# Side chains at a minibinder interface with bacterial thiol peroxidase

A phenylalanine on one of its helices was the most distinctive residue of the site studied on bacterial thiol peroxidase, offering an aromatic ring beside a leucine and an arginine. The rest of the site combined nonpolar side chains with polar and charged loops. The binder was an 86-residue miniprotein of four helices.

Target sequence: MPSVTLKGNPMQLSGPLPEVGHSAPNATLINNDLAPVDLDSFRGKIVVLSVVPSLDTPICDMQTRRFNQEAEKMGERVQVLTISMDLPFAQKRWCGAAGIERVMTLSDYQNAEFGTKYGVLIPALRLLARAVFVVDAKGVIRYVQLVPEIGQEPDYAPVLEAVKGLMQA

Starting binder sequence: GEPLDLPPEFYRNLPPELIAKMERLEDLYDRLVALARREGLSKAEFRREMREIRREMDERARGMPEPEQRYVQNRAEAVMELLDAQ

Structure prediction before any mutation:
């Protein structure tokens, strides 16, 4: 089983991550209004799956704000989804306080379906690892980054390069 | 994977009352985030302030049924571990 670290201590993940070239698994998540949302419903857009442990921490806040800024530059062809185990009300409060308009927050709290299918659940904490997936308009994974230490930000440059490459295709 | 001490069906059936109770704890999570963003705190000062906020969370959770109280405690502990890593 893959692992990441928290303060250098190994934290086991729920399974392997899907690979570049594979179809992005569907998962049902819960939006800020407690309505179910299927990931497959975003077919037709380039999707950035911005996976964070909890929006109630500064690093997750920074990651989500950074992708919101980048999404504003990229236009309507790109959708950023921030996915966490936070309850939907906490995500809604965070969005309101942050003034976020381009990023959509989705919760995996109910069944951990996303975390399980994408291999990014940390069962010991019932939180998600920090990761980024880029999915093309046909639902194929084109980029994967798993951040090896949960307390650190992702490397944004390769994510943005992957999105830019898809937009030019 | 399953969370420690809570069955999977608990999460699928979270009652609206627990959701409302968690909303009333949001000011404490706001204080944790604000604490984590403060500059100039020693590690000891940061941990002391976290313990104070945790004590208040536990007091507010004390009237909840056992499964709900455990959910509150598990989440608080997990978030505090993340904050201590930063």
């Amino acid at each position: 089983m893959p692992s990441v670290t928290l303060k250098g201590n190994p934290m086991q993940l729920s399974g392997p991550l899907p690979e570049v070239g594979h179809s992005a698994p569907n998962a049902t998540l819960i939006n800020n209004d407690l309505a179910p949302v299927d990931l497959d419903s975003f077919r037709g857009k380039i999707v950035v799956l911005s996976v964070v442990p909890s929006l109630d921490t500064p690093i997750c806040d920074m990651q989500t704000r950074r992708f919101n800024q980048e999404a504003e530059k990229m236009g309507e062809r790109v959708q950023v989804l921030t996915i966490s185990m936070d309850l939907p009300f906490a995500q809604k409060r965070w969005c309101g306080a942050a003034g976020i308009e381009r990023v959509m927050t989705l919760s995996d709290y109910q069944n951990a379906e996303f975390g399980t299918k994408y291999g990014v659940l940390i069962p010991a904490l019932r939180l998600l690892a920090r990761a980024v997936f880029v999915v093309d308009a046909k639902g194929v994974i084109r980029y994967v980054q798993l951040v090896p230490e949960i307390g650190q930000e992702p490397d944004y440059a390769p994510v943005l390069e992957a999105v830019k490459g898809l937009m030019q295709a | 994977g399953e969370p420690l001490d809570l069955p999977p069906e608990f999460y699928r059936n979270l009652p609206p009352e627990l959701i409302a109770k968690m909303e009333r704890l949001e000011d404490l999570y706001d204080r944790l985030v604000a604490l984590a963003r403060r500059e100039g705190l020693s590690k000891a000062e940061f941990r002391r302030e976290m313990r104070e906020i945790r004590r208040e969370m536990d007091e507010r959770a004390r009237g909840m049924p056992e499964p709900e109280q455990r959910y509150v405690q598990n989440r608080a502990e997990a978030v505090m571990e993340l904050l201590d890593a930063q």

All structures and outcomes described here were computed, and none was tested in the laboratory. Each mutant was built from the best design so far, called the baseline, and compared with it. Initially, the binder's second helix lay against the target's Phe89, Arg93 and Pro58, while its fourth ran past the target's Leu87, Leu127 and Lys7.

## The binder's fourth helix

Mutating alanine 85 to leucine was predicted to diminish binding sharply. Near the end of the fourth helix, the alanine had rested against the target's Leu6 and Lys7, whereas the mutant could not be placed reliably on the target. A methyl group may have suited a space too tight for a branched side chain.

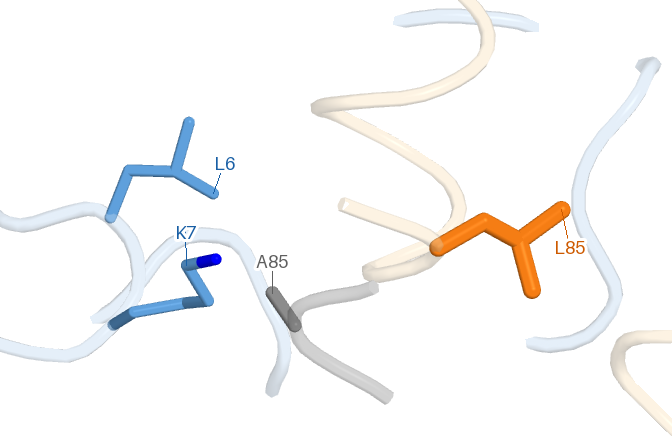
Alanine 85 to leucine, overlaid on the baseline pose near target Leu6 and Lys7, with the old side chain gray, the new one orange and target residues blue. Only one of the repeated predictions is pictured each time, with dashes for its possible hydrogen bonds; the text counts only contacts that most of the models share.

Glutamate 2 to arginine, together with leucine 82 to phenylalanine, also brought a steep fall in predicted binding. The binder's Glu2, in the opening loop, had made no consistent contact, while its Leu82 had nestled among the target's Pro53, Thr57 and Leu127. No dependable pose remained. Crowding by the rigid ring was a plausible cause, although the two mutations were not separated.

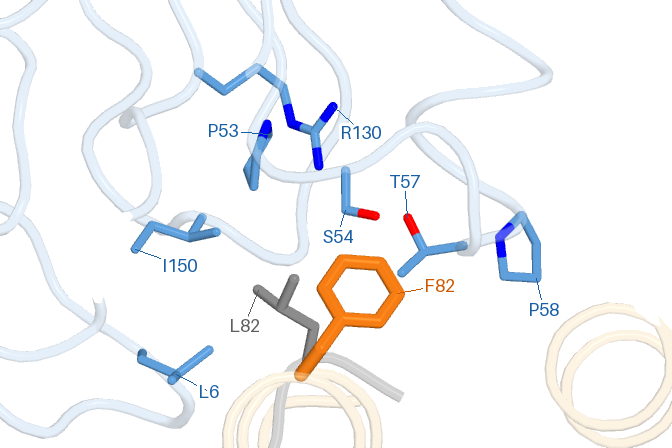
Leucine 82 to phenylalanine, overlaid on the baseline pose, with target residues including Pro53, Thr57 and Ile150.

Alanine 78 to phenylalanine was predicted to diminish binding. The alanine had brought the fourth helix against the target's Leu125 and Leu127, and the mutant's position was uncertain. Although leucines welcome nonpolar partners, there was probably too little room here for an aromatic ring.

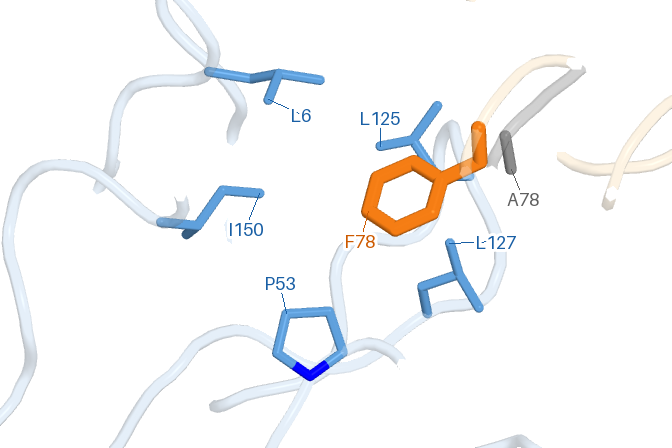
Alanine 78 to phenylalanine beside target Leu125 and Leu127.

With asparagine 74 to histidine, the prediction was a boost in binding. The asparagine, a turn earlier on the same helix, had lacked a regular partner. Histidine donated a hydrogen bond to the backbone of the target's Ala124 and lay against its Leu125, while the binder's Pro3 gained contact with target Pro123 and Ala124. A ring that is both flat and polar seemed well matched to this combination of backbone and hydrocarbon. The mutant became the baseline.

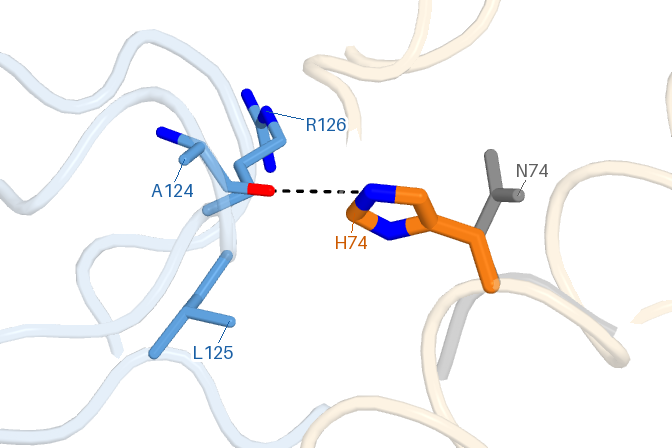
Asparagine 74 to histidine beside target Ala124, Leu125 and Arg126.

## The binder's amino terminus and the surface around target Phe89

Glutamate 2 to lysine left predicted binding essentially unchanged. Both side chains only grazed the target's Ala124, so charge at this edge of the interface appeared to matter little. The baseline kept its glutamate.

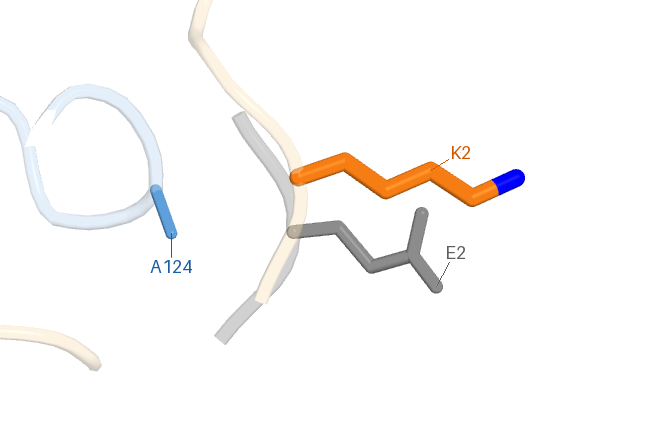
Glutamate 2 to lysine near target Ala124.

Changing glutamate 23 to phenylalanine made no appreciable difference to modelled binding and was not adopted. From the second helix, either residue leaned on the target's Phe89. The glutamate's methylene groups may already have supplied what contact was useful, since the ring found no additional partner.

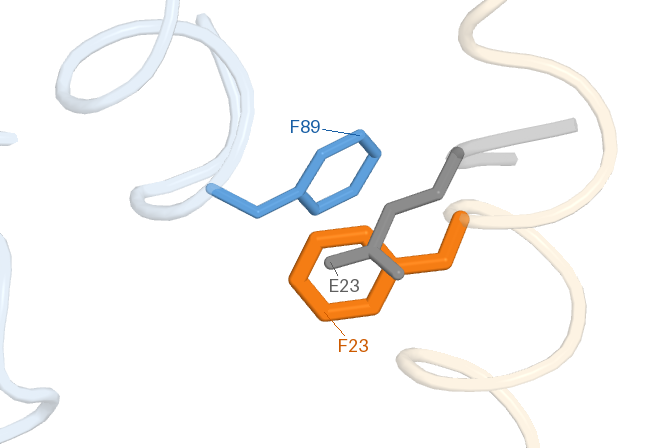
Glutamate 23 to phenylalanine beside target Phe89.

Leucine 14 to proline was predicted to diminish binding. From the loop after the first helix, leucine had pressed against the target's Tyr109, which proline scarcely reached. The binder's Met22 and Glu26 also lost contact with target Phe89, and its Pro3 with target Pro123, despite gains along the fourth helix. The shorter, more constrained residue may have disturbed the seating of the neighboring helices.

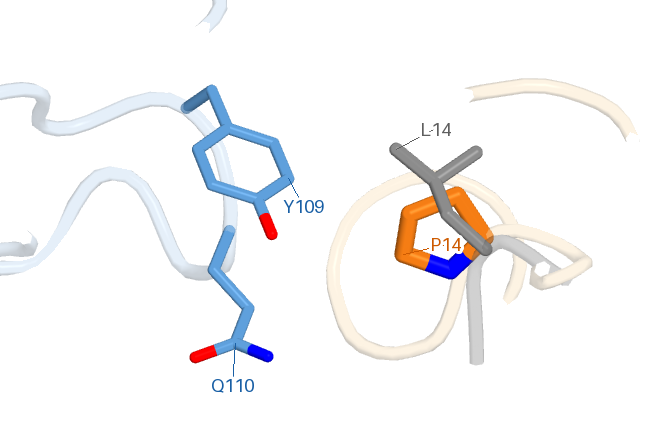
Leucine 14 to proline near target Tyr109 and Gln110, with the baseline binder overlaid on the mutant's pose.

The combination of methionine 22 to tyrosine and leucine 82 to isoleucine was about neutral for predicted binding. On the second helix, tyrosine kept the methionine's contact with target Leu87 but not with Phe89. On the fourth, isoleucine still met target Pro53 and Ile150 but left Thr57 and Leu127. Gains elsewhere, including a salt bridge from the binder's Arg75 to target Asp56, may have offset these losses. Neither mutation was carried forward.

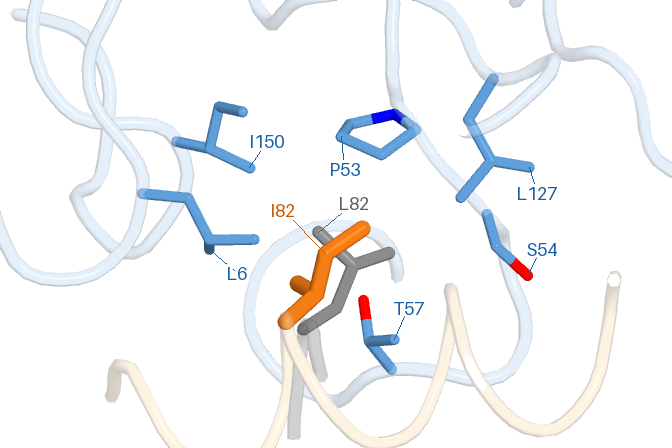
Leucine 82 to isoleucine among target residues including Pro53, Thr57, Leu127 and Ile150.

## Contacts of the binder's first and fourth helices

Alanine 85 to glutamate was expected to diminish binding. The glutamate still touched the target's Leu6 and Lys7, but formed no salt bridge with the lysine. Instead, the binder's Asp84 lost its own salt bridge to that lysine, and its Gln86 lost a hydrogen bond to the backbone of target Ile59. As with leucine, a larger residue seemed to unsettle the end of the helix.

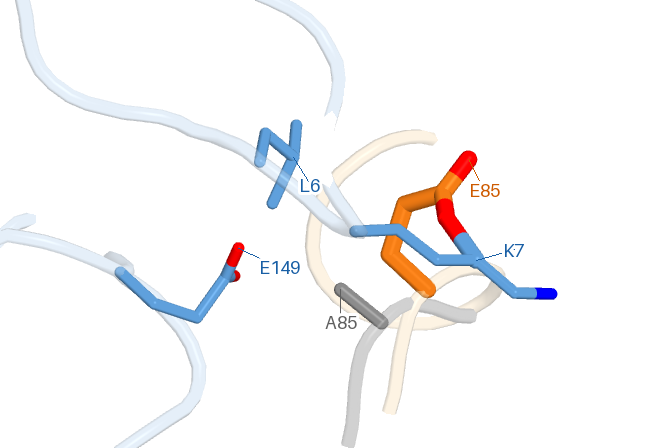
Alanine 85 to glutamate near target Leu6, Lys7 and Glu149.

Pairing tyrosine 11 to asparagine with glutamine 86 to histidine was predicted to diminish binding greatly. The tyrosine, on the first helix, had lain against the target's Gln110 and Arg126. The terminal glutamine had hydrogen-bonded to the backbone of target Ile59 and touched that residue and Gly151. The mutant had no trustworthy pose, and the loss of either a broad ring or a flexible amide could have contributed.

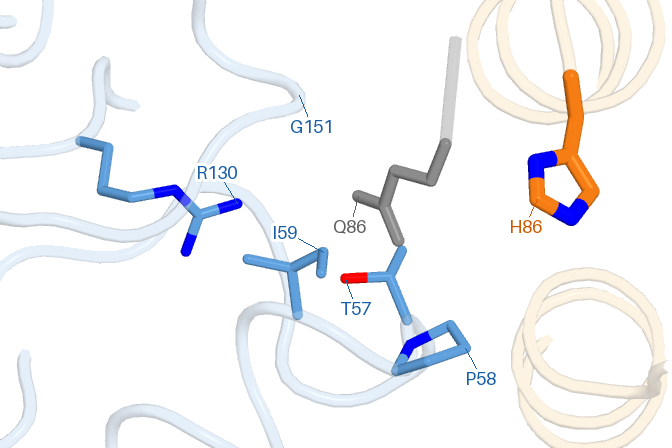
Glutamine 86 to histidine, overlaid on the baseline pose, with target residues including Ile59 and Gly151.

For arginine 75 to phenylalanine, modelled binding dropped severely. From the fourth helix, arginine had formed a salt bridge with the target's Asp86 and a hydrogen bond with its Ser54. Phenylalanine could supply neither, and the complex was no longer convincingly defined. This polar patch apparently needed a positively charged hydrogen-bond donor.

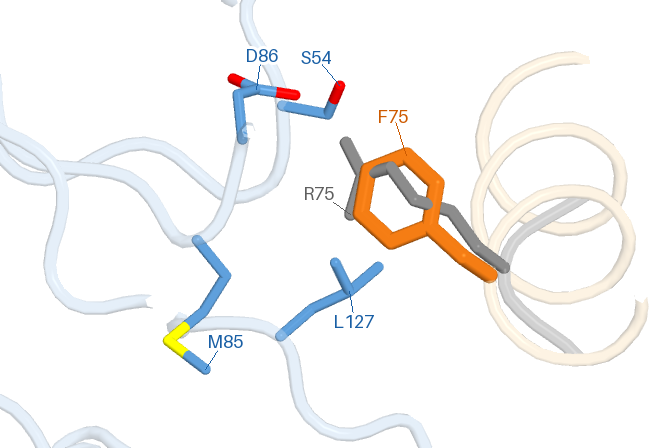
Arginine 75 to phenylalanine near target Ser54, Met85 and Asp86.

Arginine 12 to isoleucine was predicted to diminish binding. The arginine, on the first helix, had rested on the target's Asn111, whereas the mutant met that residue through a hydrogen bond between backbones. The binder's Pro3 came away from target Pro123 and Ala124, and its Ala85 from target Leu6. These scattered losses suggested a shift of the binder, perhaps because a branched hydrocarbon suited the polar loop poorly.

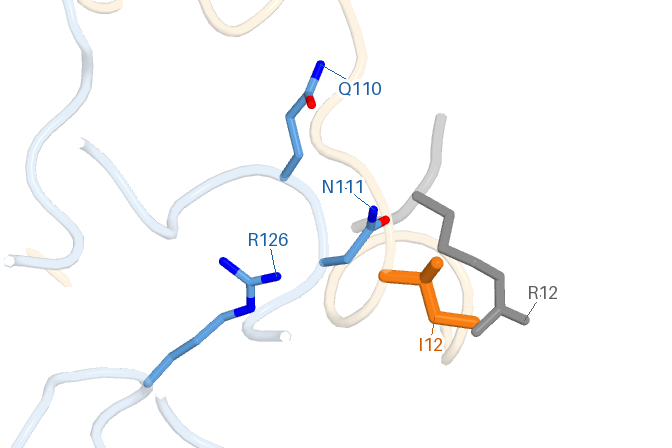
Arginine 12 to isoleucine near target Gln110, Asn111 and Arg126, with the baseline binder overlaid on the mutant's pose.

Tyrosine 71 to glutamine produced a large decline in predicted binding and left no reliable pose. In the baseline, this fourth-helix tyrosine only brushed the target's Leu87, so its contacts did not explain the size of the effect. The ring may have supported the binder's own fold.

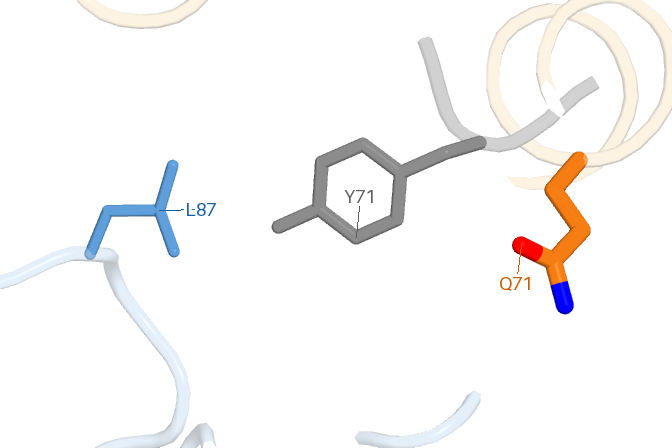
Tyrosine 71 to glutamine, overlaid on the baseline pose beside target Leu87.

## Along the binder's second and fourth helices

Together, glutamate 26 to proline and alanine 85 to lysine were predicted to diminish binding. Proline still touched the target's Arg93, but lost the glutamate's salt bridge to it and the contact with target Phe89. It was also liable to strain the second helix. Lysine barely reached target Lys7, and the binder's Asp84 salt bridge and Gln86 contacts with target Ile59 disappeared, although new backbone hydrogen bonds to Lys7 formed. Either mutation could have been responsible.

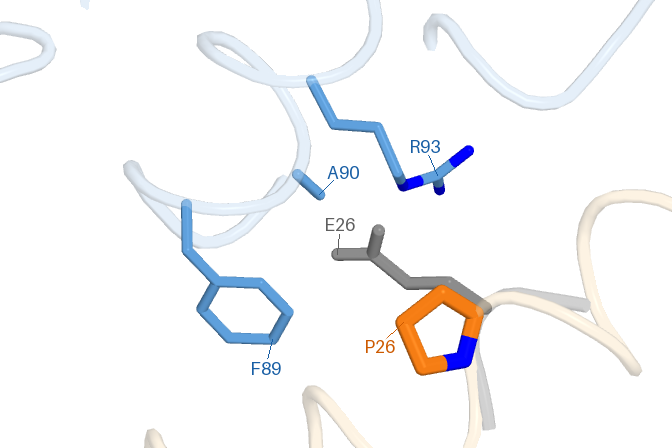
Glutamate 26 to proline beside target Phe89, Ala90 and Arg93.

Arginine 37 to glutamate had little effect on predicted binding. This second-helix position stayed against the target's Pro58 but gave up its salt bridge with target Asp61. That pairing was apparently dispensable, or was compensated as the binder's Arg75 gained a bridge to target Asp56. Arginine was retained.

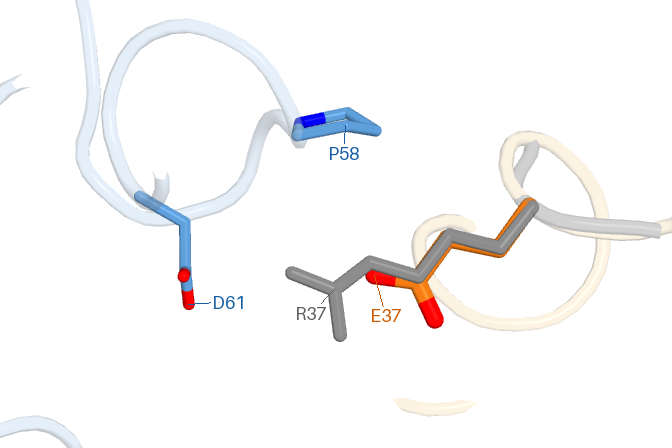
Arginine 37 to glutamate near target Pro58 and Asp61.

Valine 79 to phenylalanine was predicted to boost binding. Valine had fallen just short of the target loop carrying Ser54, Asp56 and Thr57, whereas phenylalanine settled against these residues. The ring presumably filled a gap, outweighing the lost contacts of the binder's Tyr29 with target Asp56 and its Ala36 with target Pro58. Unlike its fourth-helix neighbor at position 78, this position seemed to have room to spare. Phe79 joined His74 in the baseline.

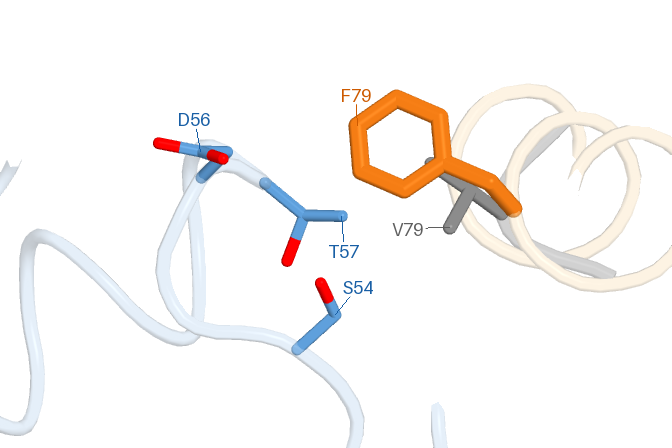
Valine 79 to phenylalanine beside target Ser54, Asp56 and Thr57.

Glutamate 26 to tyrosine, combined with glutamate 81 to leucine, was predicted to boost binding substantially. Tyrosine spread across the target's Phe89, Ala90 and Arg93, a surface suited to a ring that can meet both aromatic and guanidinium groups. Leucine, on the fourth helix, only skimmed target Leu6 and Leu125. The glutamates' salt bridges, to target Arg93 and Lys7 respectively, were lost, but the binder's Asp30 and Asp84 still paired with those residues. Its Arg75 also gained a hydrogen bond to the backbone of target Met85. The gain could not be apportioned between the mutations, and both entered the baseline.

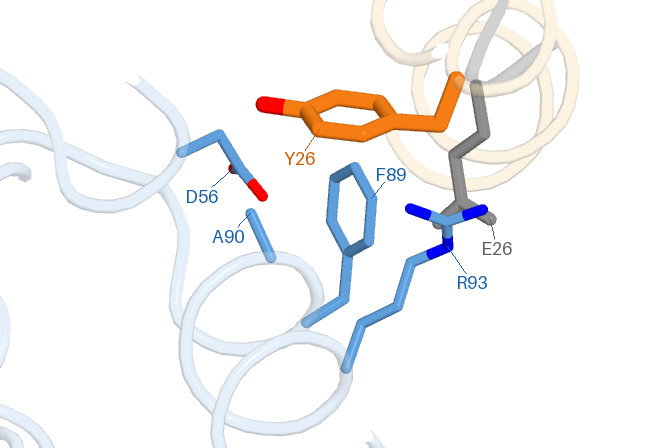
Glutamate 26 to tyrosine near target Asp56, Phe89, Ala90 and Arg93.

Leucine 81 to glutamine was predicted to diminish binding. Like leucine, glutamine made only glancing contact with the target's Leu6 and Leu125, and it also brushed target Met11. The contacts thus explained little, although a nonpolar side chain may have been more at home in these hydrophobic surroundings. Leucine was kept.

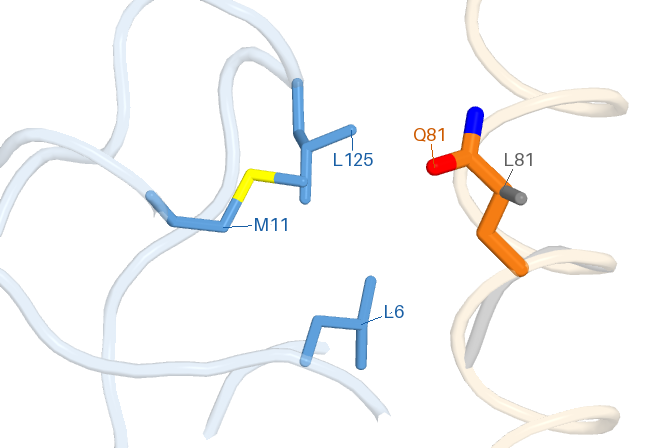
Leucine 81 to glutamine near target Leu6, Met11 and Leu125.

## The interface as a whole

The best design carried asparagine 74 to histidine, valine 79 to phenylalanine, glutamate 26 to tyrosine and glutamate 81 to leucine. Its interface was modelled with confidence, and it was predicted to bind far better than the starting design.

Final binder sequence: GEPLDLPPEFYRNLPPELIAKMERLYDLYDRLVALARREGLSKAEFRREMREIRREMDERARGMPEPEQRYVQHRAEAFMLLLDAQ

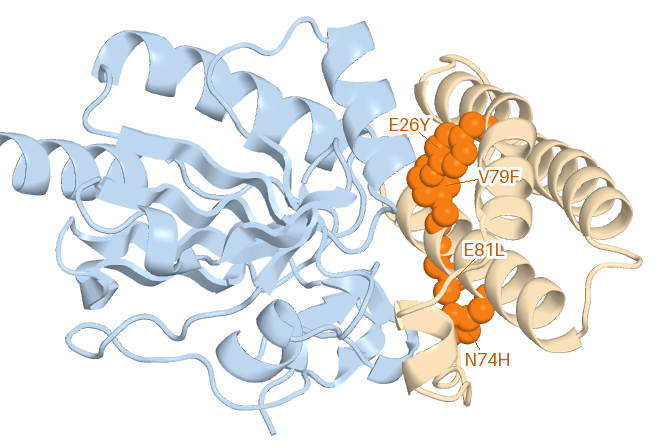
The final complex, with the target pale blue, the binder pale orange and the side chains that differed from the start as orange spheres.

The predictions favored a closely fitted fourth helix on the binder. They supported histidine at 74 for the target's Ala124 backbone and Leu125, arginine at 75 for target Asp86, and phenylalanine at 79 over the target loop from Ser54 to Thr57. Binder positions 78 and 85 did best with alanine, position 81 preferred leucine to glutamine, and position 82 appeared suited to a medium-sized aliphatic residue.

Elsewhere on the binder, the predictions favored Leu14 against target Tyr109, Arg12 beside target Asn111, and retention of Tyr71. Tyrosine at 26 across target Phe89 and Arg93, and the retention of binder Tyr11 and Gln86, had support only from paired mutations. Binder positions 2, 23 and 37 tolerated the single substitutions tried. The changes to avoid, on these predictions, were added bulk at 78 or 85, loss of the polar, charged side chain at 75, a small polar residue in place of the ring at 71, and proline at 14 or, less certainly, at 26.